# Side-chain substitutions in a minibinder against the caspase-10 DED

## The starting interface

The starting design was a 67-residue minibinder that set two helices and a sheet against a death effector domain (DED) of human caspase-10. All structures and binding outcomes described here were computed, and none was measured.

Target sequence: SFREKLLIIDSNLGVQDVENLKFLCIGLVPNKKLEKSSSASDVFEHLLAEDLLSEEDPFFLAELLYIIRQKKLLQHLNC

Starting binder sequence: MRRRLVFEKDDLDVARFLASMARASGVKEPRIVPFEGGYYFEFYPRREDSGAYEKLRRRARRLRRRR

Folding the sequences together gives this model.
């Protein structure tokens, strides 16, 4: 399922990757939500809530993964 | 307003993959434009928010420069 794919991606991201994701999302996700986020899964949930991420439109997440040098994880975002 | 993601020279296959994904998502006029440093992937986003995405581009450039 899509949520399983997000969990796999999360399992391959470290602390610095999460901080970089939060940095990139400033101004797109409310700062209060970002400050409380401690995992990539937390960030992904906020992207879903902001309608920046969905199963049918994972493009923004793909963009973020490329920016943080995680292009290998793009394979999990099935096209 | 067109949004732009910059790809390194060795990442054309990644840029093509993202372009394919964007087309499937209904993103308008995706294209890959070569330049001296690599490739631009340019597109019209489904949702207009140019100020926030301009800041994203600056932050992205900063993060990738540190490598």
């Amino acid at each position: 399922s899509f949520r399983e794919k997000l969990l796999i991606i999360d399992s391959n991201l470290g602390v610095q990757d999460v901080e970089n994701l939060k940095f990139l999302c400033i101004g797109l996700v409310p700062n209060k939500k970002l400050e409380k986020s401690s995992s990539a899964s937390d960030v992904f949930e906020h992207l879903l809530a902001e309608d920046l991420l969905s199963e049918e439109d994972p493009f923004f997440l793909a963009e973020l993964l490329y920016i943080i040098r995680q292009k290998k994880l793009l394979q999990h975002l099935n096209c | 307003m067109r949004r732009r993601l910059v790809f390194e020279k060795d990442d054309l296959d990644v840029a093509r993959f993202l372009a394919s994904m964007a087309r499937a998502s209904g993103v308008k006029e995706p294209r890959i434009v070569p330049f001296e440093g690599g490739y631009y992937f340019e597109f019209y986003p489904r949702r207009e928010d140019s100020g926030a995405y301009e800041k994203l581009r600056r932050r992205a450039r900063r993060l990738r420069r540190r490598r």

Binder residues L18, M21 and A22 in helix 1, with F41 and F43 in strand 3, gathered around the target's F59. Strand 1 ran past target E63, Y66 and I67, while helix 2 covered a largely hydrophobic surface that included target F23, L24 and F60. Each subsequent design was made from, and compared with, the current lead, initially the starting design.

## The helices and their flanking loops

The first design combined Y53M and L63H and was about equal to the current lead as a predicted binder. Tyrosine had rested on target F60, and leucine on target N20, F23 and L24, whereas neither replacement kept a steady contact. Small gains elsewhere may have compensated, but neither substitution was retained.

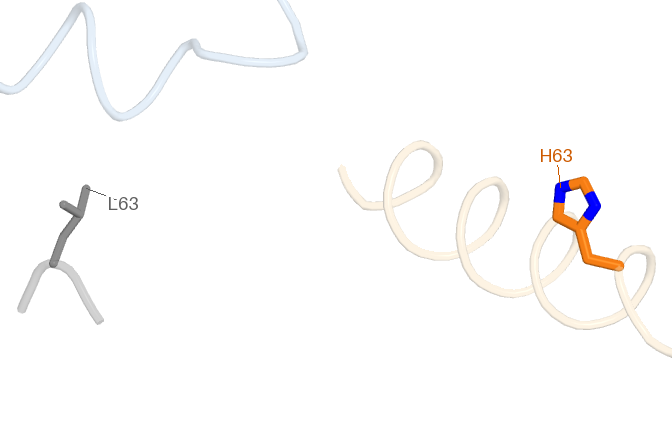
The L63H site, with the old binder overlaid on the new pose; in close-ups the old side chain is gray, the new one orange and any target residues blue. Each close-up shows one of several predicted models, with close polar atoms joined by dashes; a bond that most other predictions lack is treated as absent in the text.

M21L left predicted binding essentially unchanged and was set aside. The shorter leucine still met target P58 and F59 but no longer reached A62 or L77. Binder F17 picked up target L77, perhaps offsetting the loss.

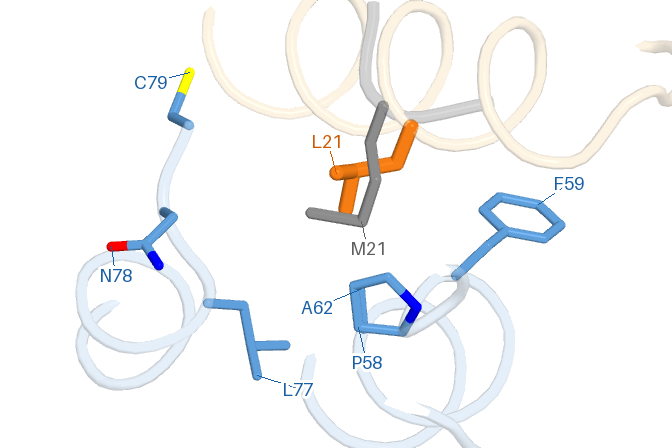
M21L among target P58, F59, A62 and L77.

E8V likewise made no appreciable predicted difference and was not kept. Valine gave up the salt bridge to target R69 but preserved the backbone hydrogen bond to target Y66, suggesting that the charge pair contributed little.

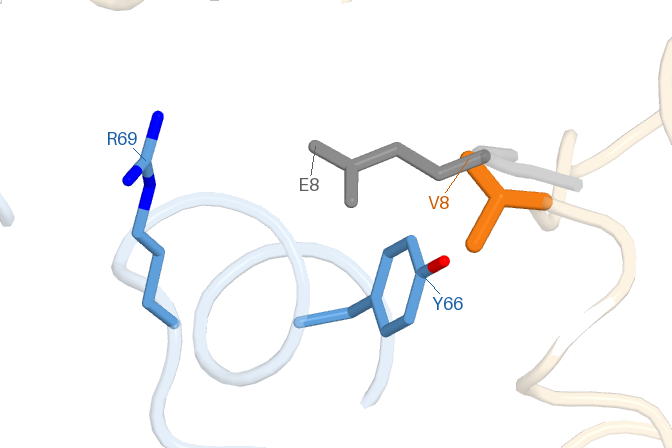
E8V beside target Y66 and R69.

S25R produced a far better predicted binder, which became the current lead. In helix 1, serine had touched target D57 and hydrogen-bonded to the backbone of E56. Arginine instead bonded to the target backbone at E55 and L77 and lay against E56, P58 and C79. Its length and multiple hydrogen-bond donors probably allowed it to bridge target segments that serine could not span.

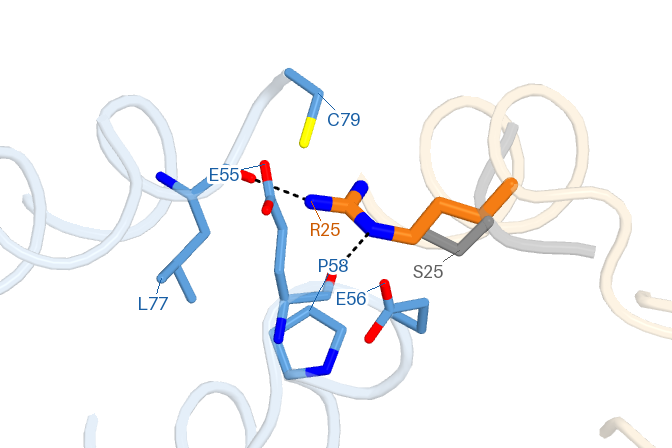
S25R with target E55, E56, P58, L77 and C79, the old binder overlaid on the new pose.

With Y53I, the design was neither a better nor a poorer predicted binder, and tyrosine stayed. Isoleucine maintained the contact with target F60, so an aromatic ring appeared unnecessary for that packing.

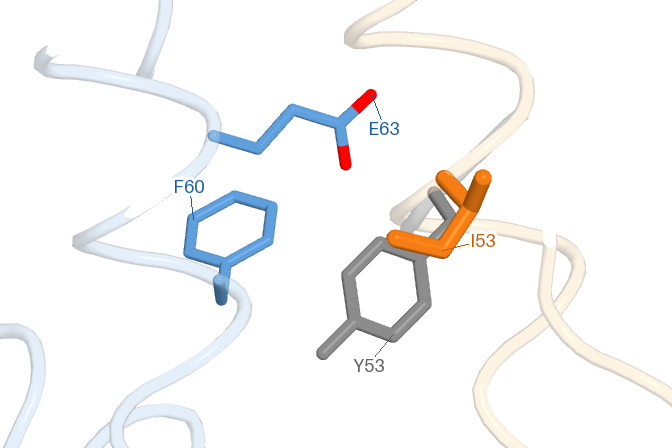
Y53I near target F60 and E63.

R67Q gave a better predicted binder and was carried forward. At the binder's C-terminus, both side chains only grazed target N20, so direct contacts did not explain the gain. Removing a positive charge from an arginine-rich tail near target R69 may have eased repulsion.

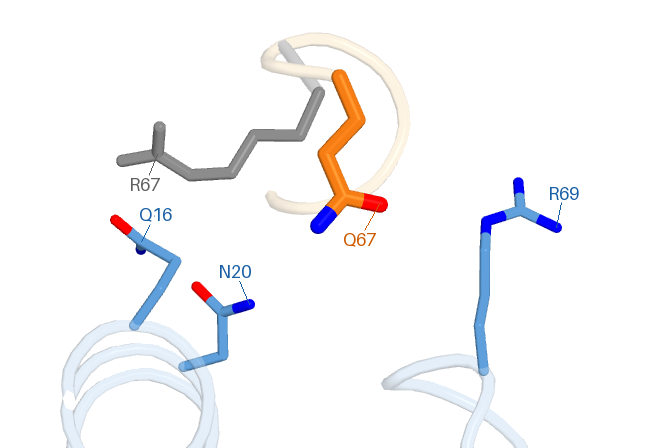
R67Q with target Q16, N20 and R69.

Together, A52I and L56H made a far poorer predicted binder and were discarded. Isoleucine packed against target L28, L52 and F60, which alanine had scarcely reached. Histidine kept leucine's target neighbours, L24, F60, E63, L64 and I67, and added a hydrogen bond to E63. Burying a polar ring in this mostly hydrophobic site may have been costly, as may crowding at position 52; the effects could not be separated.

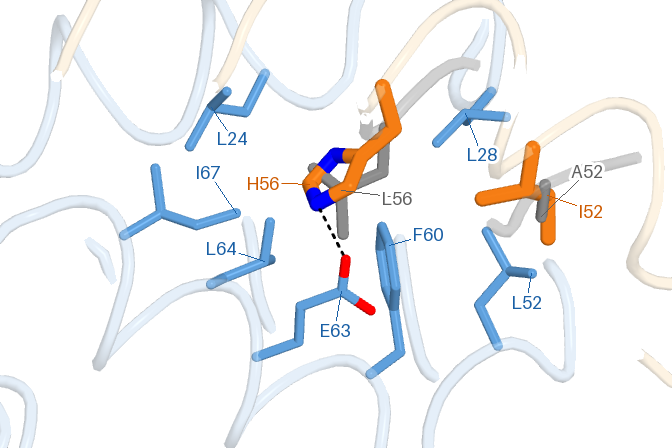
A52I and L56H against target L24, L28, L52, F60, E63, L64 and I67.

## Strand 1 and the edge of helix 2

The F7I design was a better predicted binder and took over as the current lead. Both side chains lay against target Y66, which binder V14 now also touched. Isoleucine is β-branched and suits strands, so it may have steadied the sheet while letting the target's tyrosine settle closer to helix 1.

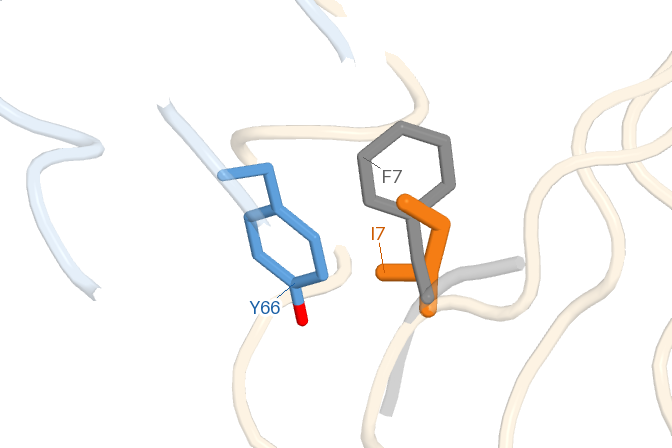
F7I next to target Y66.

R62E yielded a slightly better predicted binder and was retained. Glutamate leaned on target F23 just as arginine had. With contacts unchanged, one plausible cause was better charge balance along the strongly basic helix 2.

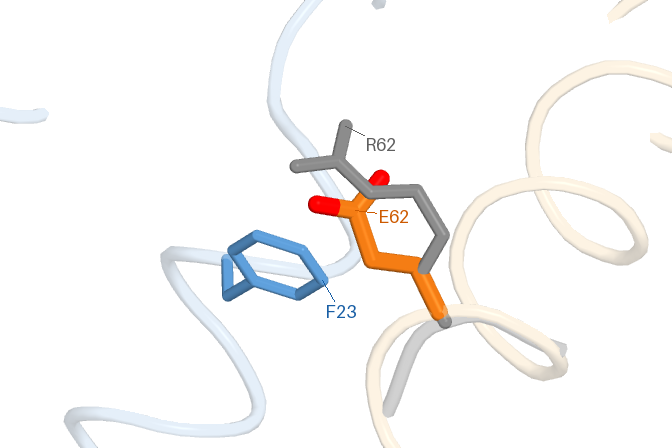
R62E beside target F23.

Pairing L5I with R59A also gave a slightly better predicted binder, and both were kept. Isoleucine preserved the strand's contact with target E63. Alanine still touched target L24 but gave up arginine's contacts with F23 and I26. This comparison alone could not assign the gain to either substitution.

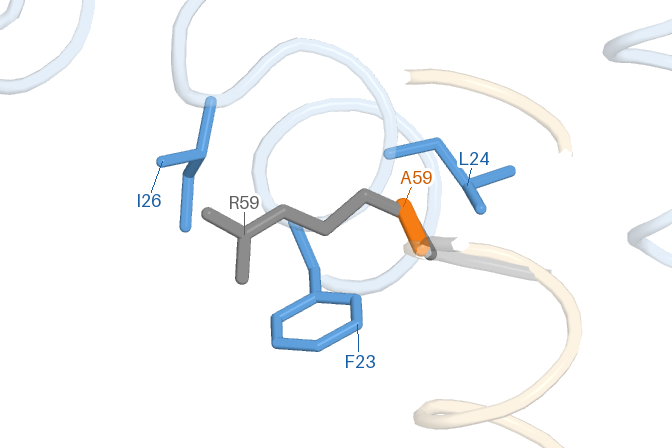
R59A facing target F23, L24 and I26.

A slightly better predicted binder followed from V6E, which joined the current lead. Valine had only brushed target Y66, and glutamate lay at the fringe of target E63 and Y66. The benefit may have been indirect: binder A52 gained contact with target F60, while binder Y53 met target F59 and hydrogen-bonded to the backbone of F60.

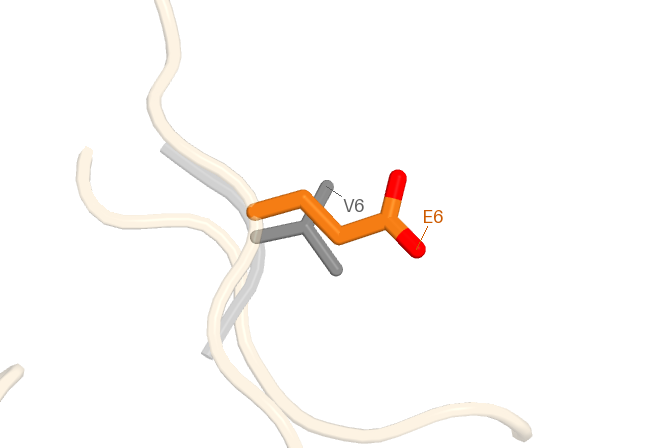
The V6E site on the binder.

## Around the target's F59 and F60, and the interface rim

F17Y made the design a slightly poorer predicted binder and was dropped. Phenylalanine in helix 1 had rested on target L74, Q75 and N78, and tyrosine formed hydrogen bonds to their backbone. However, binder A52 and Y53 lost contacts at target F59 and F60. The new bonds may not have repaid that loss and the cost of stripping water from the hydroxyl.

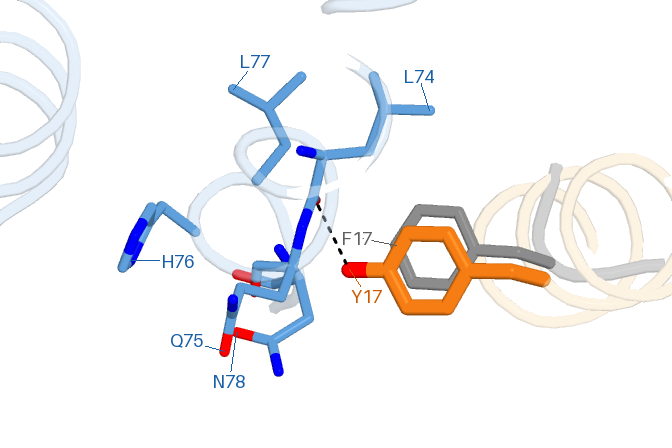
F17Y alongside target L74 through N78.

The reversion I5L gave a poorer predicted binder, so isoleucine remained. Either residue touched target E63, but with leucine, binder L18 and Y53 lost target F59, and binder A52 lost F60. Tested alone here, position 5 favored isoleucine, possibly because β-branching held the strand in a shape that supported packing elsewhere.

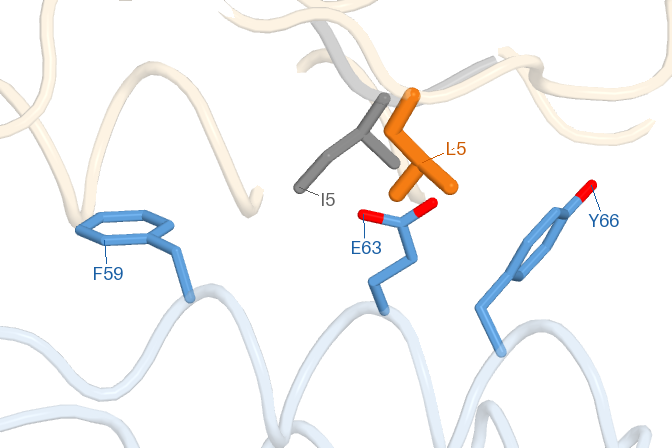
I5L with target F59, E63 and Y66.

On its own, Y53M resulted in a slightly poorer predicted binder and was not adopted. Tyrosine had packed against target F59 and F60 and bonded to the latter's backbone, whereas the flexible methionine found no lasting partner. Given the earlier neutral results at this position, these contacts seemed a modest benefit that depended on the surrounding sequence.

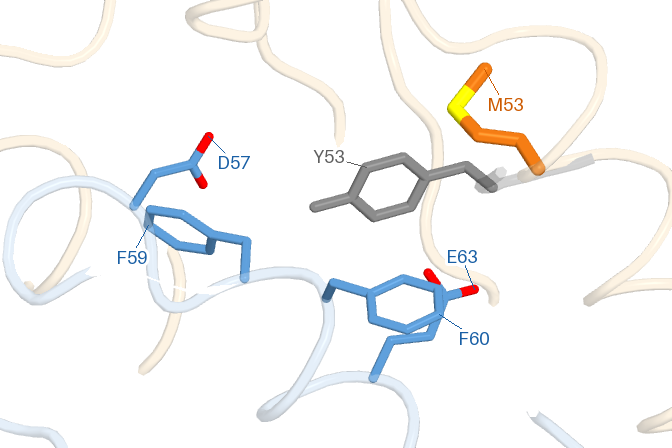
Y53M near target D57, F59, F60 and E63.

The R64E design was a poorer predicted binder and did not replace the current lead. Arginine in helix 2 had hydrogen-bonded to the backbone of target I67, despite lying near the positively charged R69. Glutamate might have paired with that target residue but made no stable contact. The backbone bond, which a carboxylate cannot donate, may have mattered more than the repulsion.

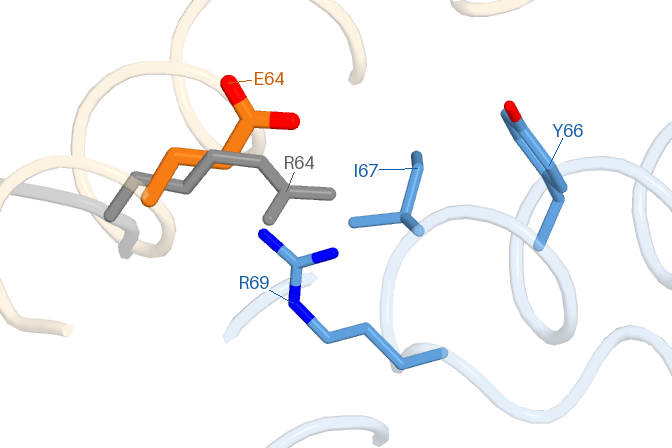
R64E beside target Y66, I67 and R69.

Combining P45V and E62V gave a far poorer predicted binder, and neither was kept. The loop proline had only skimmed target D57, and the helical glutamate had touched target F23. The variant could not be placed reliably on the target, so no new contacts could be read. Loss of loop rigidity or valine's low helix propensity could have disturbed the fold, but neither was tested separately.

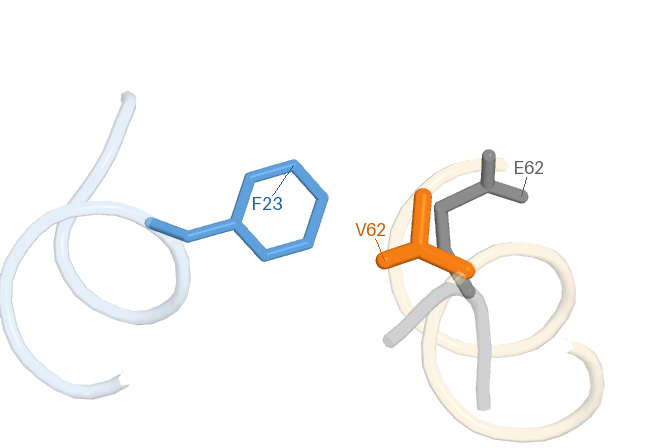
E62V with target F23.

M21L, repeated in this later background, again left predicted binding about level, and methionine was retained. This time leucine matched its contacts with target P58, F59 and L77, consistent with a site that accepted either hydrophobic side chain.

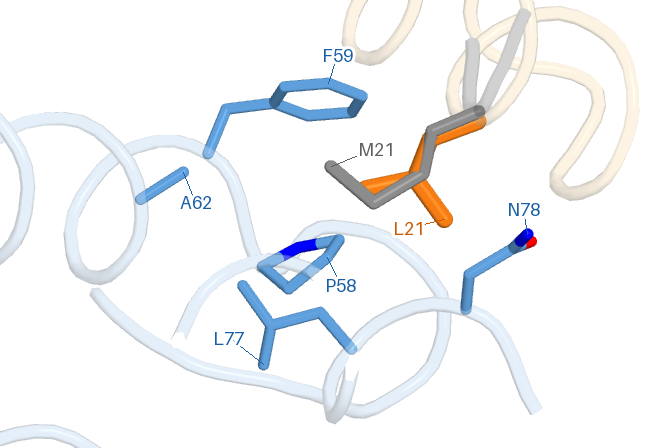
M21L with target P58, F59, A62, L77 and N78.

## The interface as a whole

The best design carried L5I, V6E, F7I, S25R, R59A, R62E and R67Q. It was a far better predicted binder than the starting design, with a confidently modelled interface.

Final binder sequence: MRRRIEIEKDDLDVARFLASMARARGVKEPRIVPFEGGYYFEFYPRREDSGAYEKLRRAARELRRRQ

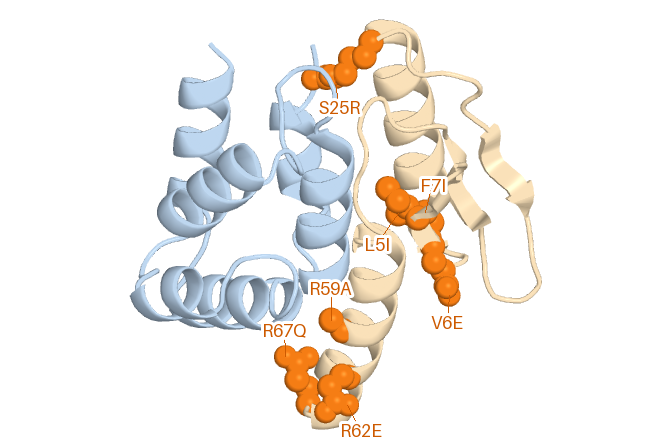
The final complex, with the target pale blue, the binder pale orange and side chains that differ from the start as orange spheres.

The predictions favored a hydrophobic centre bordered by hydrogen bonds to the target's backbone. Binder L18, M21, A22, V27, F41, F43 and Y53 surrounded target F59, while binder L56 sat among target L24, F60, L64 and I67. At the edge, binder D11 engaged target Y66 and K71. Of these positions, only 21 and 53 were varied singly, and they tolerated leucine and isoleucine, respectively.

The clearest predicted preference was for arginine at binder position 25, reaching the backbone of separate target segments. The models also favored arginine at 64, isoleucine at strand positions 5 and 7, and glutamine at 67, with slight preferences for glutamate at 6 and 62 and for phenylalanine over tyrosine at 17. They argued against reversing the charge at 64, and strongly against the pairs A52I with L56H and P45V with E62V. An added hydrogen bond did not by itself ensure a better predicted binder.